# A helical minibinder against a Zoogloea carrier domain

A phenylalanine stood out from a helix of the target, a carrier domain-containing protein from Zoogloea, at one end of a largely nonpolar patch. The starting design, a minibinder of 89 residues, lay across this patch. The structures here were modelled and the effects on binding estimated from them, with nothing tested by experiment.

Target: MEALCAVLARAMEVTPELIGAETEFRKLGTWDSFAALALIYGIEERFGVLIGYGMLNTTVTVADLMALIESGRR

Starting binder: SSEEEEEARRRRLERRARFLIKIARRWIRYIEEEYGPGSERVRRRVETYKRQIEEAEEKLGDYSPLAKIIRKLLKILEEILEILAELEQ

This is the structural model for those sequences.
Amino acid sequence: MEALCAVLARAMEVTPELIGAETEFRKLGTWDSFAALALIYGIEERFGVLIGYGMLNTTVTVADLMALIESGRR
Amino acid sequence: SSEEEEEARRRRLERRARFLIKIARRWIRYIEEEYGPGSERVRRRVETYKRQIEEAEEKLGDYSPLAKIIRKLLKILEEILEILAELEQ
Repeated sequence: MEALCAVLARAMEVTPELIGAETEFRKLGTWDSFAALALIYGIEERFGVLIGYGMLNTTVTVADLMALIESGRR
Repeated sequence: SSEEEEEARRRRLERRARFLIKIARRWIRYIEEEYGPGSERVRRRVETYKRQIEEAEEKLGDYSPLAKIIRKLLKILEEILEILAELEQ
């Protein structure tokens, strides 16, 4: 969880204080197409899981995203 | 000043473009090395992406329209991700 928040904060270019498990990250003001790709890359680099836009779009909170990542790490 | 804000925006866009190029090259390597292109269609698309990425990188130092370059790179990356998703399935 803490590692994902760091990856997301880096992708969103915000301080980690803005990011917790219940954060709806697409509602942050810095969410855009670049942030989406930066997040997908950071997840692949940090967790070894490559998610696409379709799977990313199924998530709402950081907790949802963490669950998606864990399911991909068989 | 407005000029300083514009220059800061330009530098941020250039950093974004260079970052997108890095990601694209990483994921192209995945296609070529981990999965193999498998088909002539995928091989040709990858070759085209490589040329487009080199062209974009060459233009970053000019007064080129960085927003247009970034939009093109984002589209290329979306297509690369579609190829990777197909290869993993």

That phenylalanine was F34. With the target's L37, A38, I40, Y41, L50 and Y53, it formed a surface bordered by S33 and the acidic E13, D32 and E44. The binder met it with helices 1 and 3. Every mutation below was made in the binder, and each step was compared with the template, the best design up to that point. Mutations were carried forward only when a variant became the template.

## Helix 1 along F34 and Y41

The first step was I23V+R26H+R51A. Binder I23 and R26 had both rested against target Y41, with R26 also forming a salt bridge to E44, while R51 on helix 2 had no consistent contact. Predicted affinity fell. V23 reached target L37, A38 and Y41, and H26 kept Y41 but lost the salt bridge. The binder also shifted, drawing its R16 and F19 away from target F34. Uncovering that ring may have been costly, though no single mutation could be blamed.

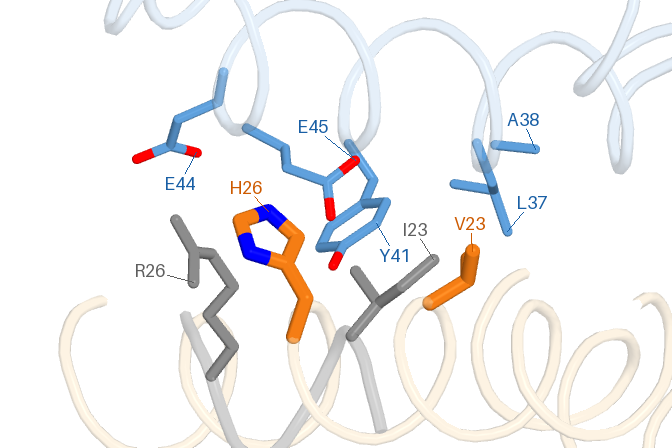
I23V and R26H near target L37, A38, Y41, E44 and E45, with old side chains in gray, new ones in orange and target residues in blue. The close-ups each come from a single predicted structure, whose polar contacts are dashed; the discussion ignores those that don't recur across predictions.

F19W enlarged the binder ring that spanned target F34, A38 and Y41. The variant scored below the template. Tryptophan touched the same residues, so the contacts did not explain the loss. Possibly the larger indole fitted less comfortably over the small alanine between the target's rings.

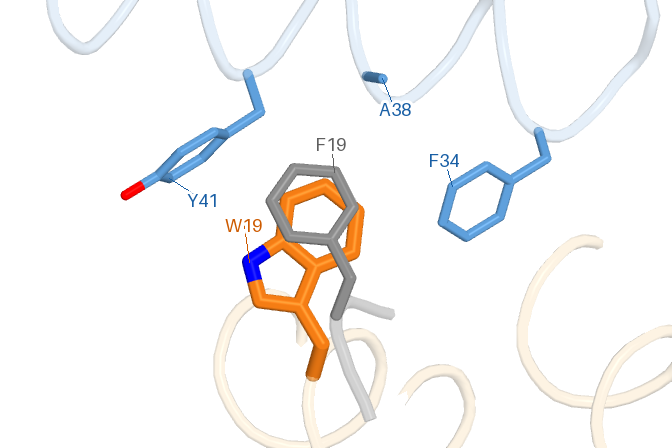
F19W beside target F34, A38 and Y41.

Next came R16L+Y30N+E88M. Binder R16 had paired with target E13 and D32 while lying against F34, Y30 had no regular partner, and E88 only grazed target L50. The modelled interface deteriorated sharply. No reliable binding arrangement emerged, so the new contacts could not be read. Leucine could not pair with the target's acids, but that was only one possible cause among the changes.

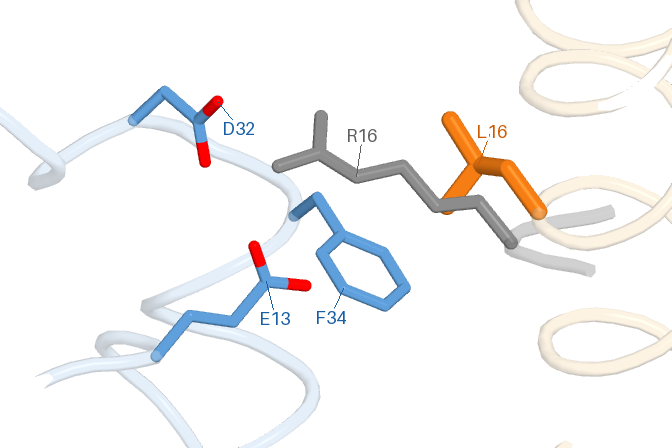
R16L with target E13, D32 and F34.

F19S put a small polar side chain in place of the ring lying across target F34, A38 and Y41. It was predicted to destabilize the complex. Serine retained only F34, and binder L20 and L81 lost touch with target L37 and L50, respectively. The phenyl ring probably both covered nonpolar surface and helped seat the rest of the binder.

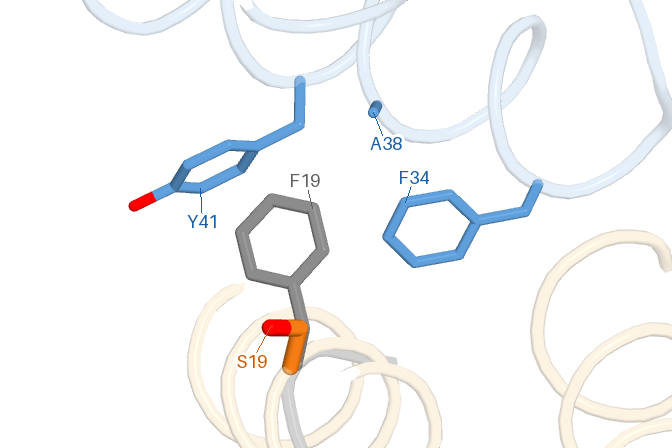
F19S facing target F34, A38 and Y41.

R12K+R16V+F19M altered a stretch of helix 1 where R12 had brushed target E13, R16 had engaged E13, D32 and F34, and F19 had covered F34, A38 and Y41. Predicted affinity fell steeply, and the model could not place the binder with confidence. Losing a charge and an aromatic ring together may have left too little to hold this end of the helix.

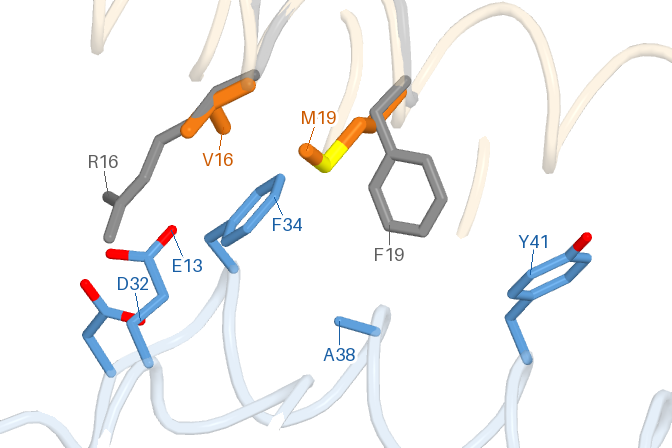
R16V and F19M near target E13, D32, F34, A38 and Y41, with the variant overlaid on the earlier design's pose.

I23V was then tried alone, trimming a methyl group from a side chain that touched target Y41. The modelled interface improved, and this variant became the template. Valine kept the same partner, so the contacts offered no clear reason, although a smaller side chain may have let the helix settle more easily against the tyrosine. In the new template, binder Y30 also hydrogen-bonded to target E44. Having been part of a losing combination in the first step had not made valine a poor choice by itself.

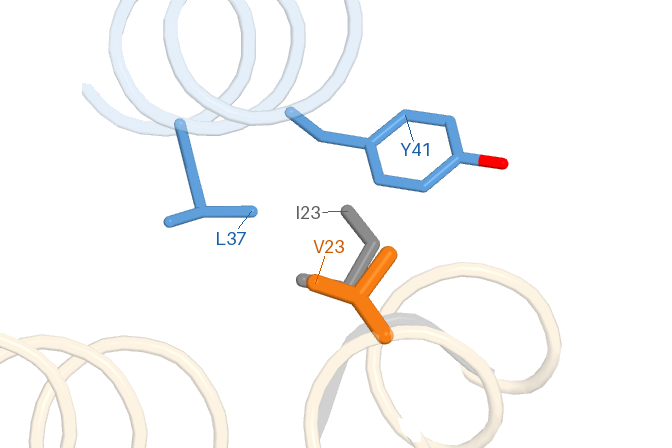
I23V next to target L37 and Y41.

## The edge and middle of the interface

A85T changed a helix 3 residue that had no lasting contact with the target. The result was inferior by the score. Threonine made no such contact either, leaving the interface without an explanation. Its branched side chain suits a helix less well than alanine does, so the cost may have arisen within the binder.

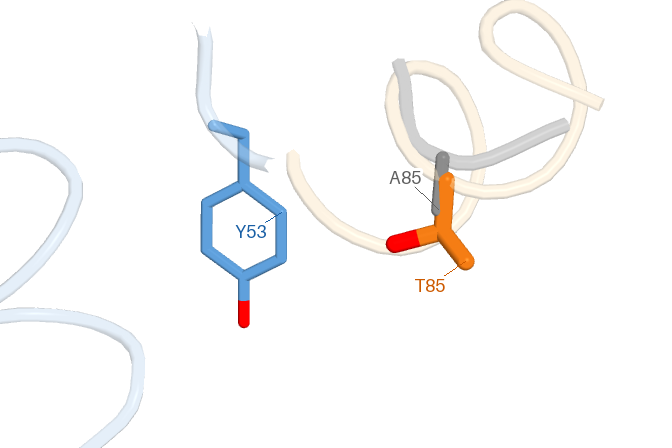
A85T and target Y53, with the old binder overlaid on the new pose.

In R16A+L20Q+V23H, the replaced residues had run along the target helix: R16 at D32 and F34, L20 at F34 and L37, and V23 at Y41. The variant scored far below the template and gave no dependable pose. It had removed a charge and set polar groups against nonpolar surface, either of which could have contributed.

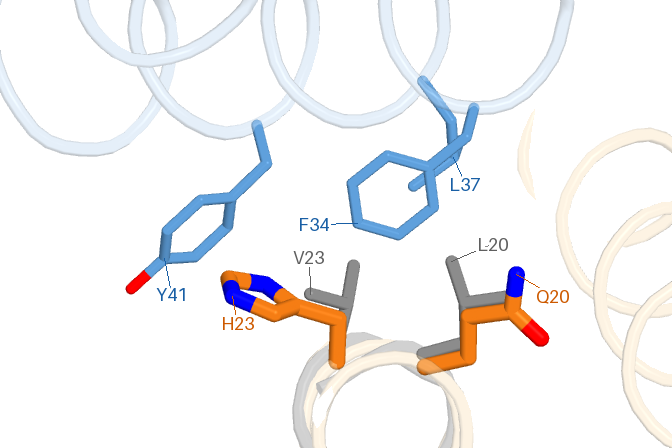
L20Q and V23H near target F34, L37 and Y41, with the variant overlaid on the earlier design's pose.

R16P+Y30S+E88M touched both ends of the site. Binder R16 had contacted target D32 and F34, Y30 had hydrogen-bonded to E44, and E88 had skimmed L50. A large fall in predicted affinity followed. P16 stayed against F34 without a salt bridge, S30 hardly reached E44, and binder L20 left target L37. M88 did settle against L50, but that was evidently not enough. Lost polar contacts and a proline within helix 1 were both plausible causes.

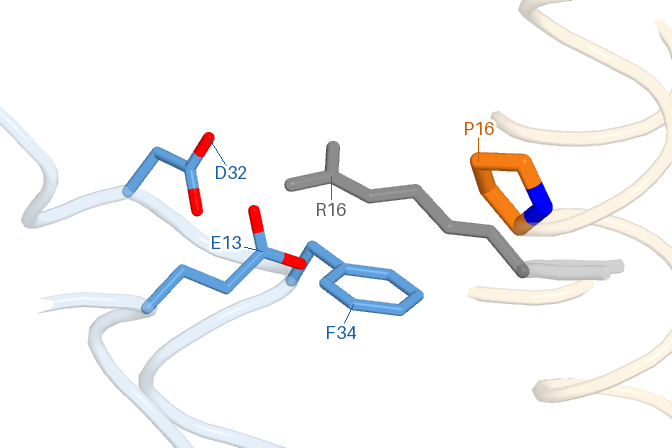
R16P alongside target E13, D32 and F34.

The following step was Y30W+L74K+L77M. Binder Y30 had bonded to target E44, L74 had lain against S33 and L37, and L77 against L37. The combination was predicted to destabilize the complex severely. W30 touched E44 and L50 without the hydrogen bond, K74 kept its partners and gained a hydrogen bond to S33, and M77 stayed on L37. Meanwhile binder W27 and L81 lost target L50, and L20 lost L37. The bulky tryptophan may have displaced its neighbours, and a charge beside L37 may have cost more than the new bond returned.

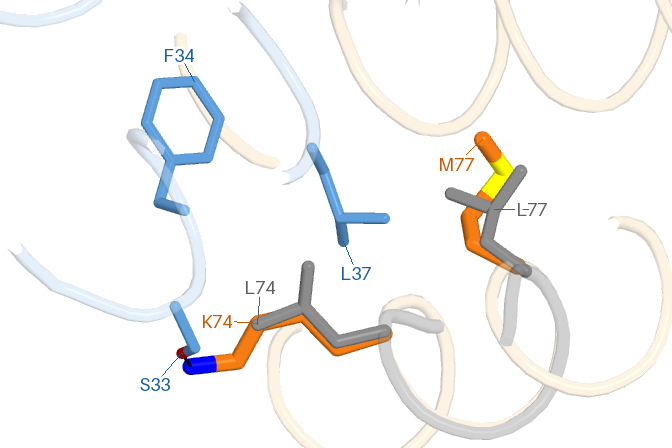
L74K and L77M by target S33, F34 and L37.

L20V+K22I+R26N replaced a leucine on target F34 and L37, a lysine at the fringe of Y41, and the arginine that met Y41 and E44. The modelled interface deteriorated greatly. V20 kept its partners, but I22 had no stable contact and N26 only just reached Y41, with no salt bridge. Binder W27 also lost Y41, and Y30 lost E44. The shorter side chains seemed to leave this part of the target poorly covered, though their separate effects were unresolved.

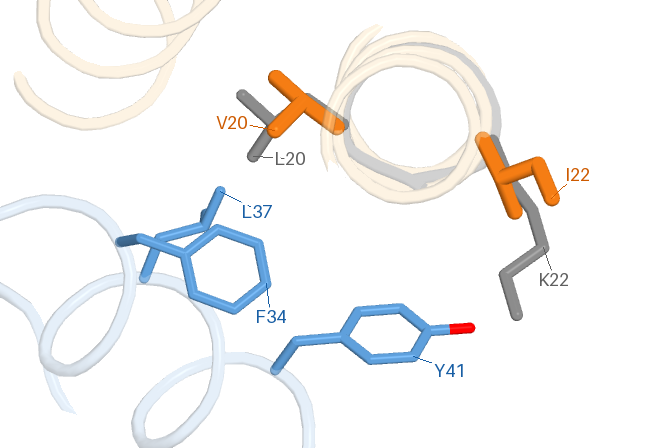
L20V and K22I near target F34, L37 and Y41.

## Around L50 and Y53

W27Y+L77I+E78D involved the binder's broadly engaged tryptophan, which touched target L37, I40, Y41 and L50. Binder L77 had met L37, and E78 had met Y53. This variant was far inferior by the score. I77 and D78 kept those partners, whereas Y27 held only L50, and binder L81 lost target I40. The contacts pointed to tyrosine being too narrow to replace the indole, but W27Y was not tested alone.

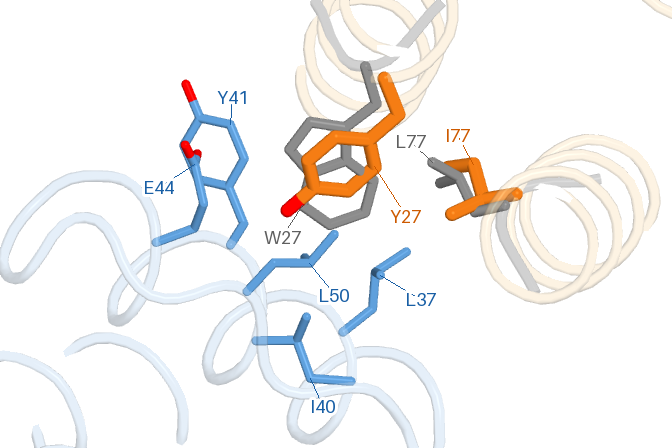
W27Y and L77I among target L37, I40, Y41, E44 and L50.

E78D+L81I+L84P ran along helix 3, where E78 had touched target Y53, L81 had sat among I40, L50 and Y53, and L84 had leaned on L50. Predicted affinity dropped a long way. D78 gained a hydrogen bond to Y53, but I81 exchanged L50 for G52, P84 made no persistent contact, and binder Y30 lost target E44. Uncovering L50 and placing a proline in the helix probably outweighed the added bond.

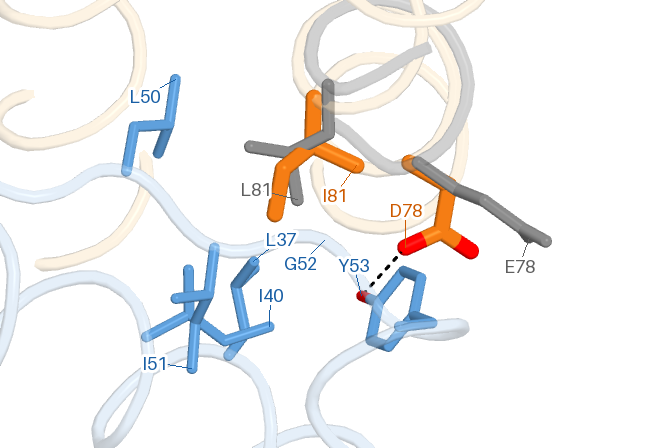
L81I and E78D with target L37, I40, L50, I51, G52 and Y53.

## The binder's two helices at S33, F34 and E44

L74H introduced an imidazole where leucine had contacted target S33 and L37. It scored below the template. Histidine touched F34 instead, and the binder moved: its R16 and F19 left F34 for the region around target R10, and R16 gave up the salt bridge to D32. As with the earlier lysine, a polar side chain seemed poorly suited to the place beside L37.

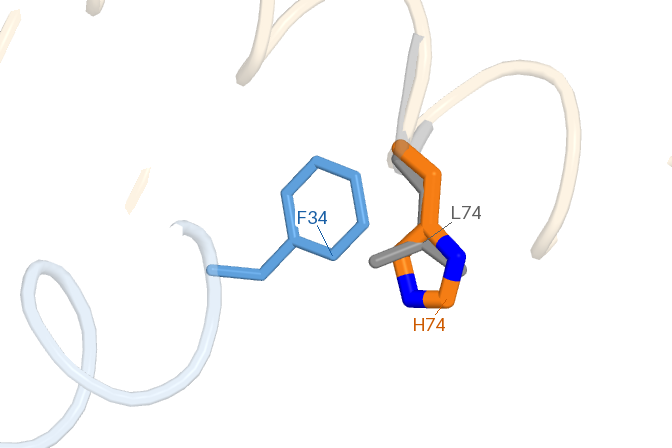
L74H and target F34, with the old binder overlaid on the new pose.

R26H+L74I+E78I changed both helices. Binder R26 had engaged target Y41 and E44, L74 had touched S33 and L37, and E78 had rested on Y53. Predicted affinity rose, and all three mutations entered the template alongside V23. H26 lay against Y41 and E44, with a hydrogen bond replacing the salt bridge. I74 added F34 to its contacts, and I78 offered Y53 a nonpolar partner. Binder L20 and W27 lost target L37, and Y30 lost its bond to E44. Better nonpolar coverage by helix 3 was a plausible reason for the gain, but no mutation was isolated, and H26 had also appeared in the unfavorable first step.

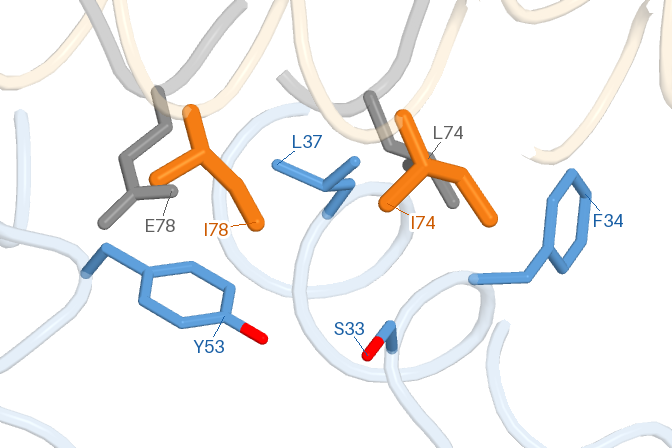
L74I and E78I against target S33, F34, L37 and Y53.

R16K exchanged one positive side chain for another at the position that paired with target E13 and D32 and lay on F34. Predicted affinity was essentially unchanged, and the template kept arginine. Lysine retained F34 but formed neither salt bridge. Those ion pairs therefore seemed dispensable, and a long, positive side chain near F34 and the acids may have sufficed. The heavy losses with leucine, valine, alanine and proline here had all involved other mutations.

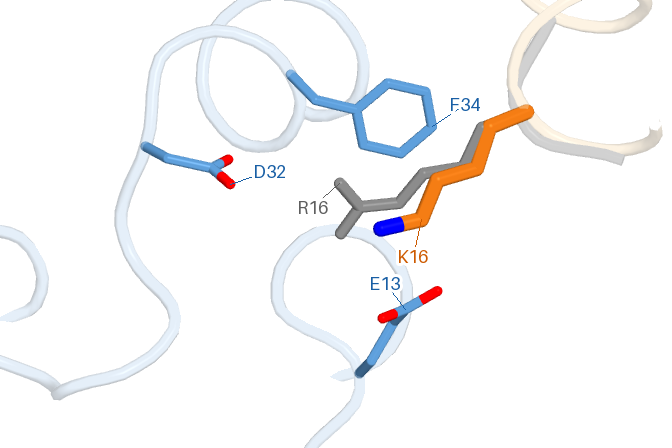
R16K near target E13, D32 and F34.

L20V, on its own this time, shortened a residue whose remaining target partner was F34. The modelled interface deteriorated markedly. Valine still touched F34, but binder W27 lost target I40 and Y41, along with a hydrogen bond it made to E44 in the template, and now merely rested against that glutamate. Leucine probably helped position helix 1 so that the tryptophan could sit properly. This mutation could also have accounted for much of the loss in its earlier combination.

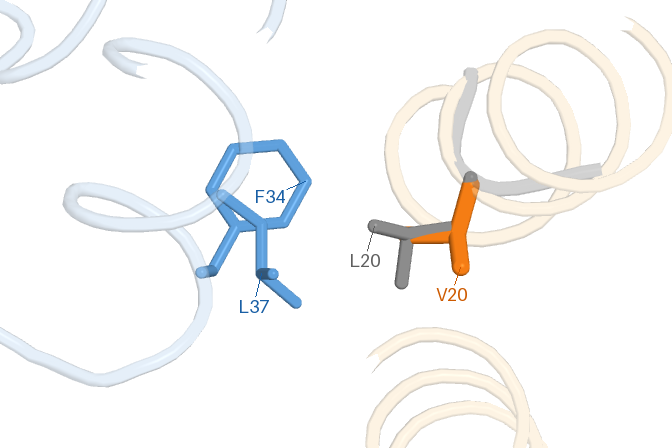
L20V beside target F34 and L37.

F19I replaced the ring across target F34, A38 and Y41 with a branched aliphatic side chain. It was predicted to destabilize the complex substantially. Isoleucine reached only F34. Binder W27 lost target I40 and its hydrogen bond to E44, while still touching that residue, and binder I74 lost F34. Together with the serine and tryptophan results, this suggested that the site called for the size and flat shape of a phenyl ring, beyond simple hydrophobicity.

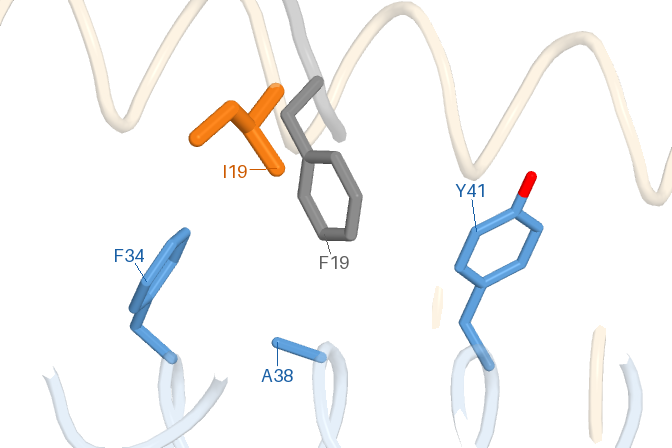
F19I opposite target F34, A38 and Y41.

## The whole interface

The best design carried I23V+R26H+L74I+E78I. It scored far above the starting design, and its interface was predicted with confidence.

Final binder: SSEEEEEARRRRLERRARFLIKVARHWIRYIEEEYGPGSERVRRRVETYKRQIEEAEEKLGDYSPLAKIIRKLIKILIEILEILAELEQ

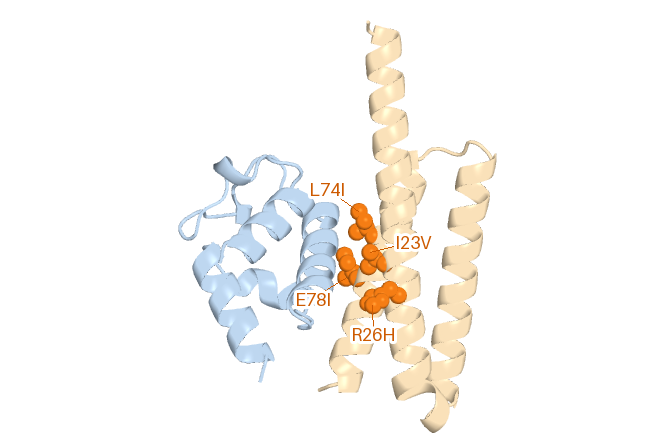
The final complex, with the target in pale blue, the binder in pale orange and side chains that differ from the start as orange spheres.

The predictions favored a binder that covered the target's nonpolar patch with closely fitted side chains. On helix 1, single mutations gave the clearest support to F19 across target F34, A38 and Y41, to L20 against F34, and to the small V23 against Y41. Binder W27 spanned target I40, Y41 and L50 and hydrogen-bonded to E44, and its contacts thinned in several of the poorest variants. At the borders, arginine and lysine served about equally at binder position 16, while H26 met target Y41 and E44 as part of a favorable combination.

On helix 3, the models favored nonpolar residues: I74 against target S33, F34 and L37, L77 against L37, I78 against Y53, L81 against I40 and L84 against L50. Most of that support came from combined mutations. The predictions argued against resizing binder F19, shortening L20, placing polar residues at 74 or threonine at 85, and, less directly, shrinking W27 or putting proline in either helix. An added hydrogen bond did not rescue variants that lost nonpolar contacts elsewhere.